The binder covers a mostly helical surface of a GatB/YqeY domain-containing protein from Anaerolineae, where acidic side chains lie among serines, alanines, leucines and a tyrosine.

Target sequence: MNTQTQEPIRERLKIGLKAAMKARQHEVVSVLRSALSAIDNAEAVPLDASMVAVVGRLNEVARKELSEEQMRAIVQTEVDALKSSIADYQTLGKAEEAEQLQTQWEALNQYLF

The binder is a nanobody, which starts as: QVQLQESGGGLVQAGGSLRLSCKASGIIFSRAMVTWYRQAPGKERELVALINSEGLTATVDSVKGRFTISRDNVQNTVYLEMNNLKPEDTAVYYCNAKVFFLGREYWGQGTQVTVSS

Modelled complex:
């Protein structure tokens, strides 16, 4: 659903987080909060600190707001880490732990469409 | 910048013990799932033990009862206590950390464990 009316992924994650809290879906709440934190953390990193210092316009380029594509890439990275951990738990016969992460994977992965 | 550094490997006689350490910097270690893998010459890397962020531990059957994994979130370190070592435990041991919500999979450089008969 990639129409011109779709909210940015950050806003969609926030809406989903509120719904998961209302539904008391603990694992979903956890993964959506963590995805939002990963986005916020990436925005705290200067785009190019050496370039900012050389250009002399620190107040204009102090922080970069992430594009939709950059935020989606951060979420994709979280989804890939979940998938790797699911595989480790499956190898160790930890089916309940793998299922818990599978729930988180499914909940987060939907935001990449 | 994330770094994992393994230590504690070496040469030991069969029946002996070693304690491996995996010290982390640059990540939120308390939220990491940490896994030990090992790779013997000519073999594929295999999972050995895992400790998740909540303290749940698991080991593969071949080392169950002999290896114990633990973590110290204050020192950002995971330990692999290896007892009753056997020649088939000889391998390079790798520490791996997955921090689901802040980054990717991270690997250490490995530490050699050699068990002589």
């Amino acid at each position: 659903m990639n129409t011109q009316t779709q909210e940015p992924i950050r806003e969609r994650l926030k809406i989903g987080l509120k719904a998961a809290m209302k539904a008391r879906q603990h694992e979903v709440v956890s993964v959506l909060r963590s995805a939002l934190s990963a986005i916020d953390n990436a925005e705290a990193v200067p785009l190019d600190a050496s370039m900012v210092a050389v250009v002399g316009r620190l107040n204009e380029v102090a922080r970069k707001e992430l594009s939709e594509e950059q935020m989606r890439a951060i979420v994709q990275t979280e989804v890939d880490a979940l998938k790797s951990s699911i595989a480790d738990y499956q190898t160790l016969g930890k089916a309940e732990e793998a299922e818990q992460l599978q729930t988180q994977w499914e909940a987060l992965n939907q935001y990449l469409f | 910048q994330v770094q994992l550094q393994e230590s504690g490997g070496g040469l030991v006689q069969a029946g002996g013990s070693l304690r491996l350490s995996c010290k982390a910097s640059g990540i939120i270690f308390s939220r990491a799932m940490v896994t030990w893998y090992r790779q013997a010459p000519g073999k594929e890397r295999e999972l050995v033990a895992l400790i998740n962020s909540e303290g749940l531990t698991a080991t593969v059957d071949s080392v169950k009862g002999r290896f114990t994994i633990s973590r110290d979130n204050v020192q950002n370190t995971v330990y692999l206590e290896m007892n009753n070592l056997k020649p088939e435990d000889t391998a390079v041991y790798y520490c791996n950390a997955k921090v689901f919500f802040l980054g990717r999979e991270y690997w250490g450089q490995g530490t050699q464990v050699t068990v002589s008969s």

All structures here are computed models of the complex, and all binding outcomes are predictions drawn from them, not measurements. Numbering runs sequentially along each chain, not by an antibody scheme. Each variant is made from the parent, the best design so far.

## A58Q and V99T

Problem: Do A58Q and V99T together raise, lower or preserve predicted binding?

Solution: They lower it sharply. In the parent, CDR2 residue A58 rests against target L92 and K94, while V99 in CDR3 has no steady contact. The variant has no reliable placement on the target, and neither mutation can be blamed alone.

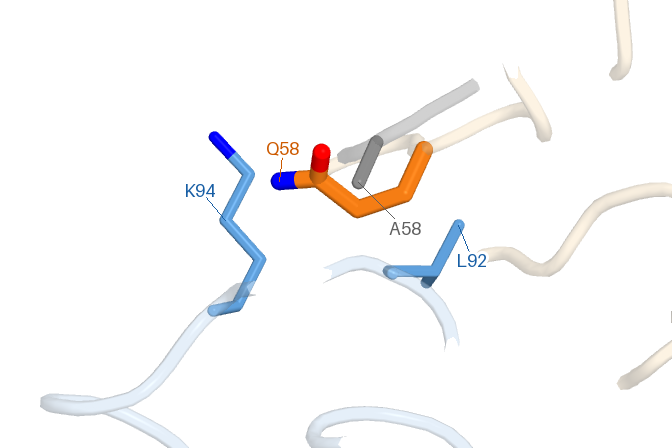
A58Q beside target L92 and K94, with the old side chain gray, the new orange and target residues blue. These views use one predicted model apiece and draw its polar contacts as dashes; only those that persist from model to model count as bonds in the text.

## K98R

Problem: Is K98R predicted to be affinity-enhancing, affinity-reducing or affinity-neutral?

Solution: Affinity-enhancing in the model, so this variant becomes the parent. The CDR3 lysine lies against target S84 and S85 and forms a salt bridge with D88. Arginine keeps the S84 contact and the bridge; its broad, charged tip may pair better with the aspartate.

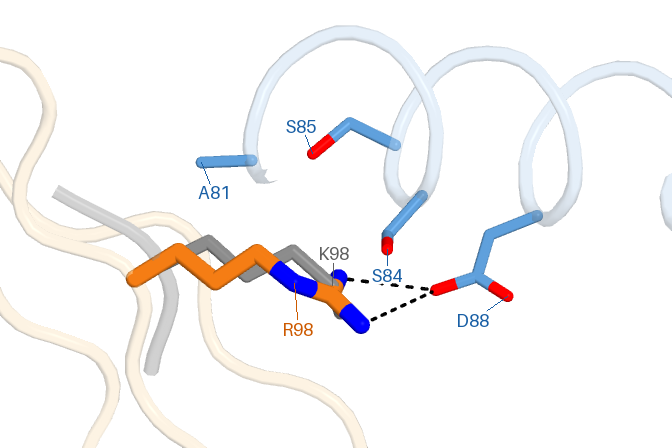
K98R with target A81, S84, S85 and D88.

## N52F

Problem: Is predicted binding lost with N52F?

Solution: Yes, it declines steeply. N52 in CDR2 hydrogen-bonds to target Y89. Phenylalanine cannot make that bond, which may explain why no convincing complex emerges.

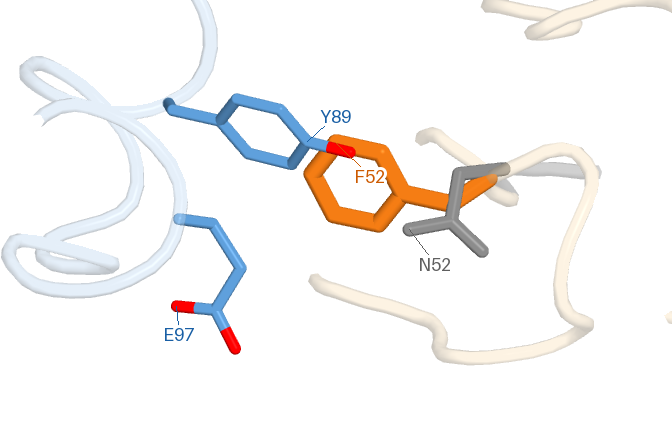
N52F overlaid on the parent's pose, near target Y89 and E97.

## M33Y and N52V

Problem: Does the M33Y, N52V variant improve on the parent?

Solution: No, it is a large predicted step backward. M33 in CDR1 lies against target S85 and Y89, and binder N52 bonds to the same tyrosine. The variant's placement is uncertain; extra bulk at 33, the missing polar group at 52, or both could be responsible.

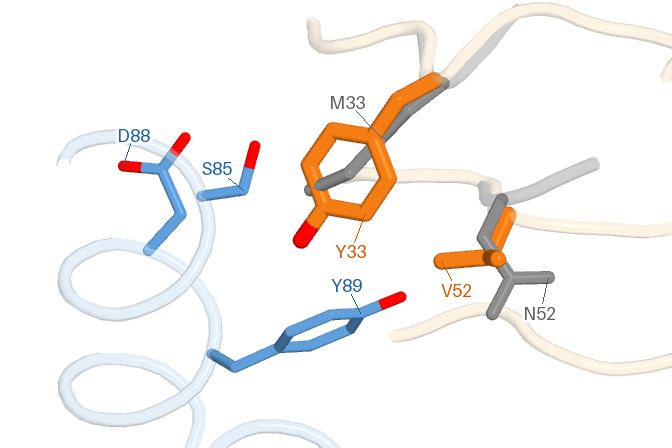
M33Y and N52V on the parent's pose, with target S85, D88 and Y89.

## R98Q

Problem: Is R98Q harmful or helpful?

Solution: Very harmful, the prediction suggests. R98 touches target S84 and pairs with D88, whereas the variant finds no dependable position. Glutamine is polar but neutral, so losing the salt bridge is the likely cause.

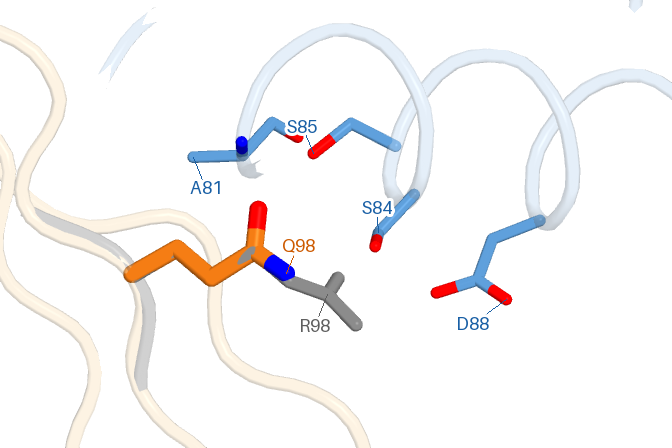
R98Q on the parent's pose, with target S84, S85 and D88.

## T35Y and L56V

Problem: Is it true that T35Y with L56V would leave binding unaffected?

Solution: No, predicted binding drops greatly. T35 in CDR1 only grazes target D88, and L56 in CDR2 leans on target E97. Tyrosine might crowd the interface and valine might fall short, but the paired mutations and an unreliable complex leave the cause open.

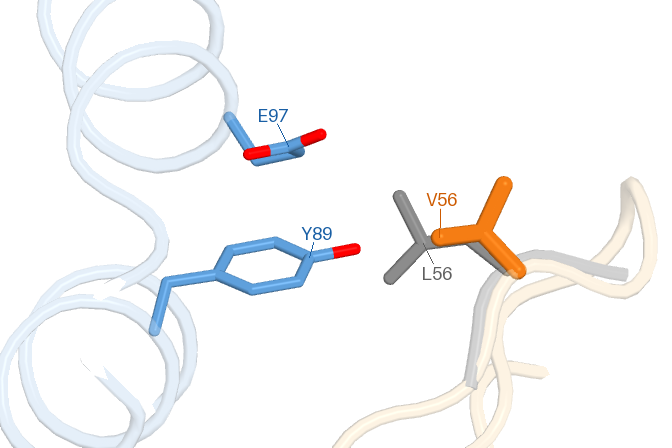
L56V on the parent's pose, with target Y89 and E97.

## L50G

Problem: Does L50G raise, lower or preserve modelled binding?

Solution: It lowers it sharply. L50 in CDR2 nestles against target Y89 and L92. Glycine removes the side chain, probably emptying a hydrophobic contact, and no clear binding mode remains.

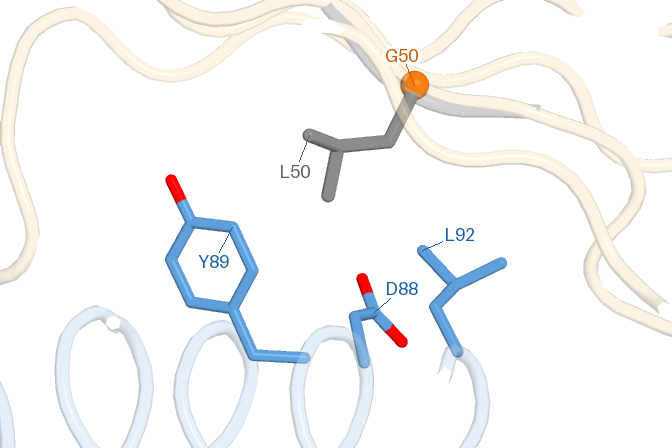
L50G on the parent's pose, with target D88, Y89 and L92.

## G103R

Problem: Is G103R affinity-enhancing, affinity-reducing or affinity-neutral?

Solution: Strongly affinity-reducing, by prediction. G103 in CDR3 just brushes target T77 and E78. Despite that nearby acid, the arginine variant cannot be placed with confidence. The loop may need glycine's small size or backbone freedom.

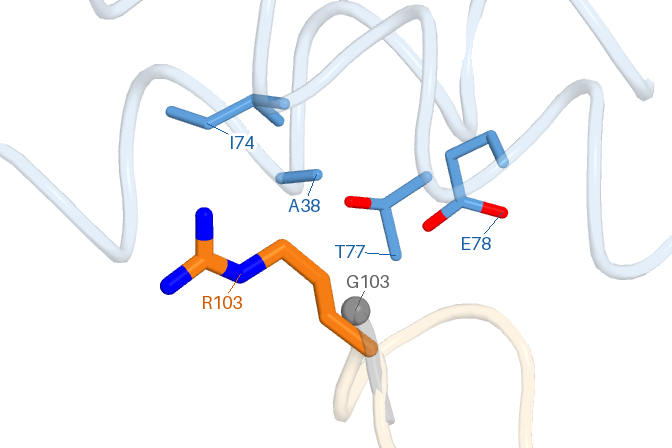
G103R with target A38, I74, T77 and E78.

## L50Y

Problem: Is predicted binding lost with L50Y?

Solution: Yes, it falls far below the parent's. Leucine's packing against target Y89 and L92 gives way to an uncertain complex. Since both glycine and tyrosine fare badly, the site seems to need a particular size and shape.

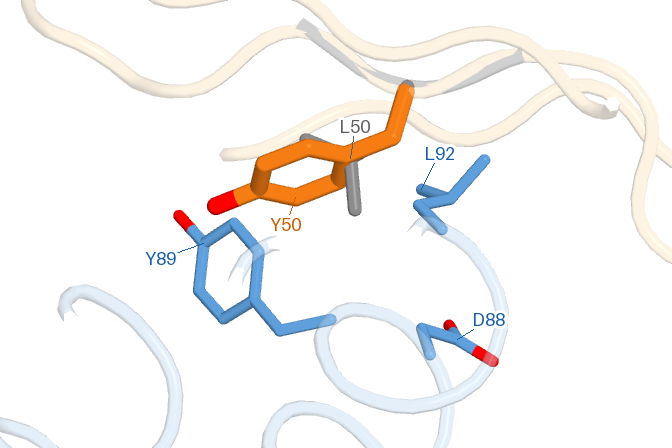
L50Y on the parent's pose, with target D88, Y89 and L92.

## R98E

Problem: Is the R98E variant an improvement over the parent?

Solution: No, it is a major predicted setback. Glutamate would put a negative charge where arginine pairs with target D88, and the model settles on no trustworthy arrangement. Together with R98Q, this points to a need for positive charge.

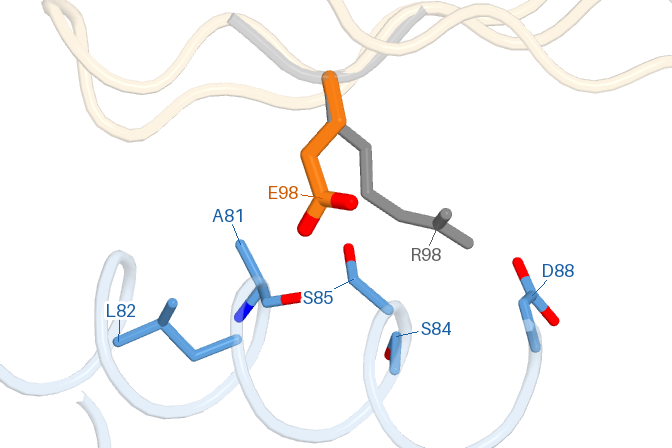
R98E on the parent's pose, with target S84, S85 and D88.

## G103N

Problem: Is G103N harmful or helpful?

Solution: Very harmful, apparently, in the model. Glycine lightly touches target T77 and E78, while the variant lacks a credible placement. Asparagine is neutral and smaller than arginine, so the trouble may be the loss of glycine itself.

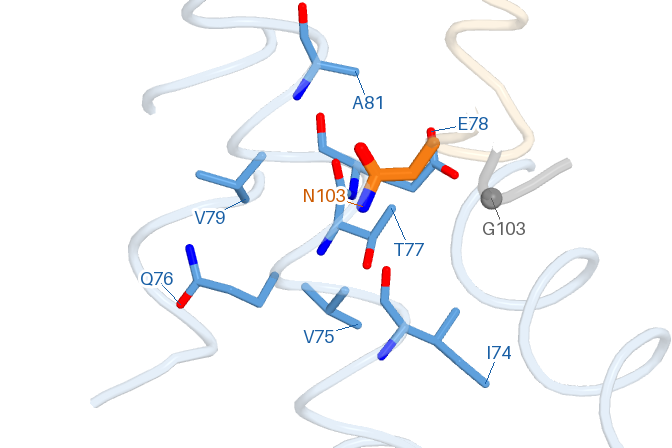
G103N on the parent's pose, with target residues including T77, E78 and A81.

## L50R

Problem: Is it true that L50R would leave binding unaffected?

Solution: No, computed binding drops steeply. A long, charged side chain probably suits the patch at target Y89 and L92 much less well than leucine does. Even with target D88 nearby, no reliable complex appears.

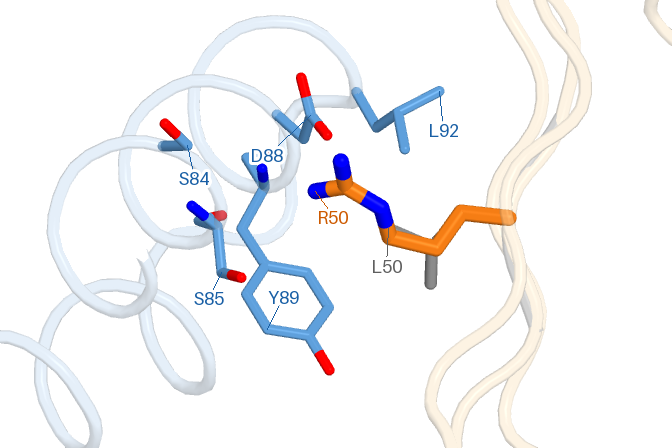
L50R on the parent's pose, with target D88, Y89 and L92.

## L102A and R104H

Problem: Do L102A and R104H together raise, lower or preserve predicted binding?

Solution: They raise it, and both CDR3 mutations join K98R in the parent. Beforehand, L102 grazes target N41 and E78, and R104 grazes E78. Afterwards, A102 brushes only E78 and H104 has no steady contact, while binder F100 gains packing against target S85. The loop may settle more comfortably, though neither mutation can take the credit alone.

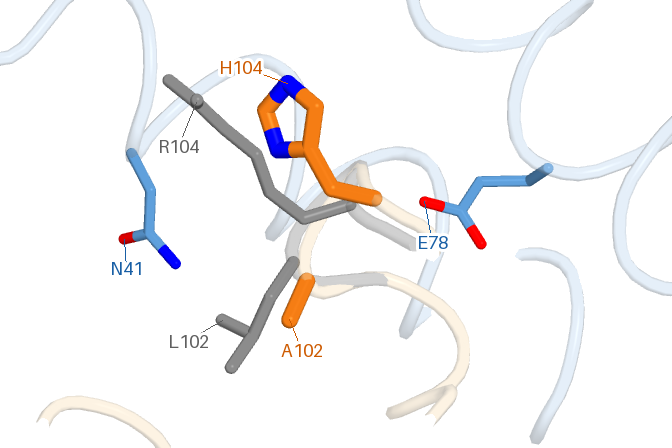
L102A and R104H with target N41 and E78.

## N52I

Problem: Is N52I affinity-enhancing, affinity-reducing or affinity-neutral?

Solution: Strongly affinity-reducing in the model. Isoleucine is close to asparagine in size but cannot hydrogen-bond to target Y89, and the variant's position is unresolved. Phenylalanine and valine share that lack, suggesting that the polar contact matters.

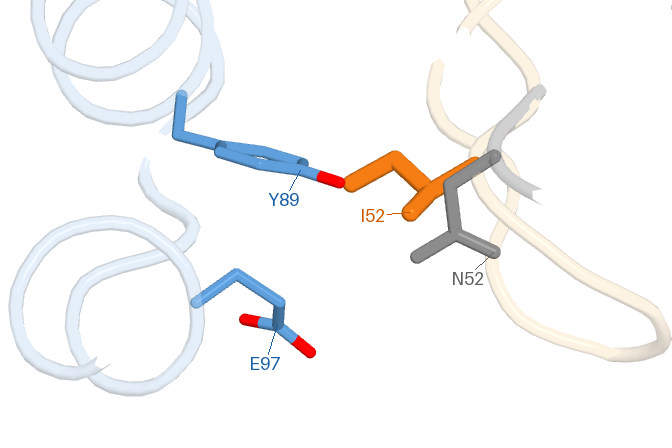
N52I on the parent's pose, with target Y89 and E97.

## F101G

Problem: Is predicted binding lost with F101G?

Solution: No, it is gained, and F101G is carried forward. In the parent, this CDR3 phenylalanine contacts target S34, A35, E78 and L108, and its backbone hydrogen-bonds to E78. Glycine gives up the packing, keeps that bond and adds a backbone-to-backbone hydrogen bond with target A38. Binder F100 also loses its contact with target S85. Removing the ring plausibly lets the main chain approach the helix, outweighing these losses.

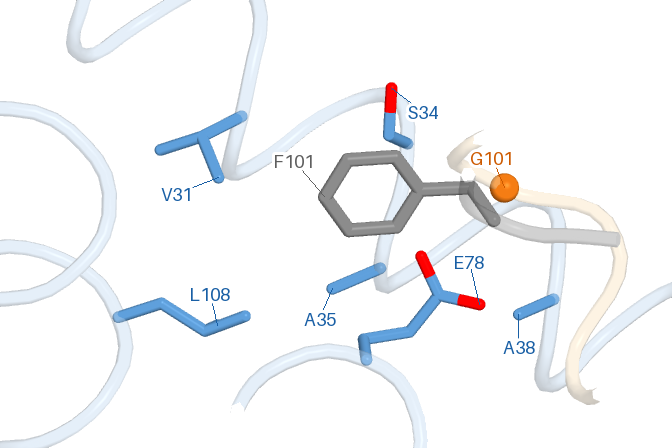
F101G with target S34, A35, A38, E78 and L108.

## F100I and H104Y

Problem: Does the F100I, H104Y variant improve on the parent?

Solution: No, it is a predicted step backward, and the parent stays. F100 sits against target A81 and L82, whereas I100 merely skims S34. Position 104 remains marginal, brushing target T77 and E78 as histidine and only T77 as tyrosine. Binder G101 also loses its bond to target A38. Poorer packing and a shifted loop could explain the result, but the two mutations are not tested separately.

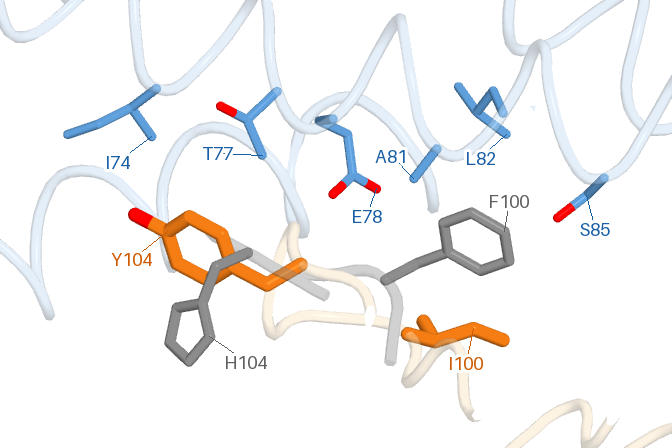
F100I and H104Y with target T77, E78, A81 and L82.

## What the target wants

The best design carries K98R, F101G, L102A and R104H: QVQLQESGGGLVQAGGSLRLSCKASGIIFSRAMVTWYRQAPGKERELVALINSEGLTATVDSVKGRFTISRDNVQNTVYLEMNNLKPEDTAVYYCNARVFGAGHEYWGQGTQVTVSS

It is predicted to bind far better than the starting nanobody, with moderate confidence in the modelled interface.

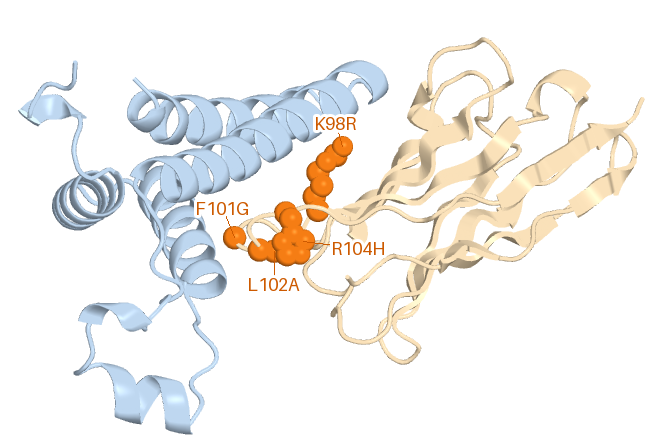
The final complex, with the target pale blue, the binder pale orange and side chains that differ from the start as orange spheres.

The predictions favor a positive charge at binder position 98, preferably arginine, facing target D88. They also favor leucine at 50 against target Y89 and L92, and asparagine at 52 bonding to Y89. Around these, binder M33, L47, L56 and A58 supply packing and Y37 hydrogen-bonds to target D88, though none of these is tested alone.

Further along CDR3, the favored design rests F100 on target A81 and L82 and follows it with small residues. Binder G101 bonds through its backbone to target A38 and E78, and G103 does so to E78.

The models argue against a neutral or acidic residue at 98, a nonpolar one at 52, shrinking, enlarging or charging L50, and adding a side chain at 103.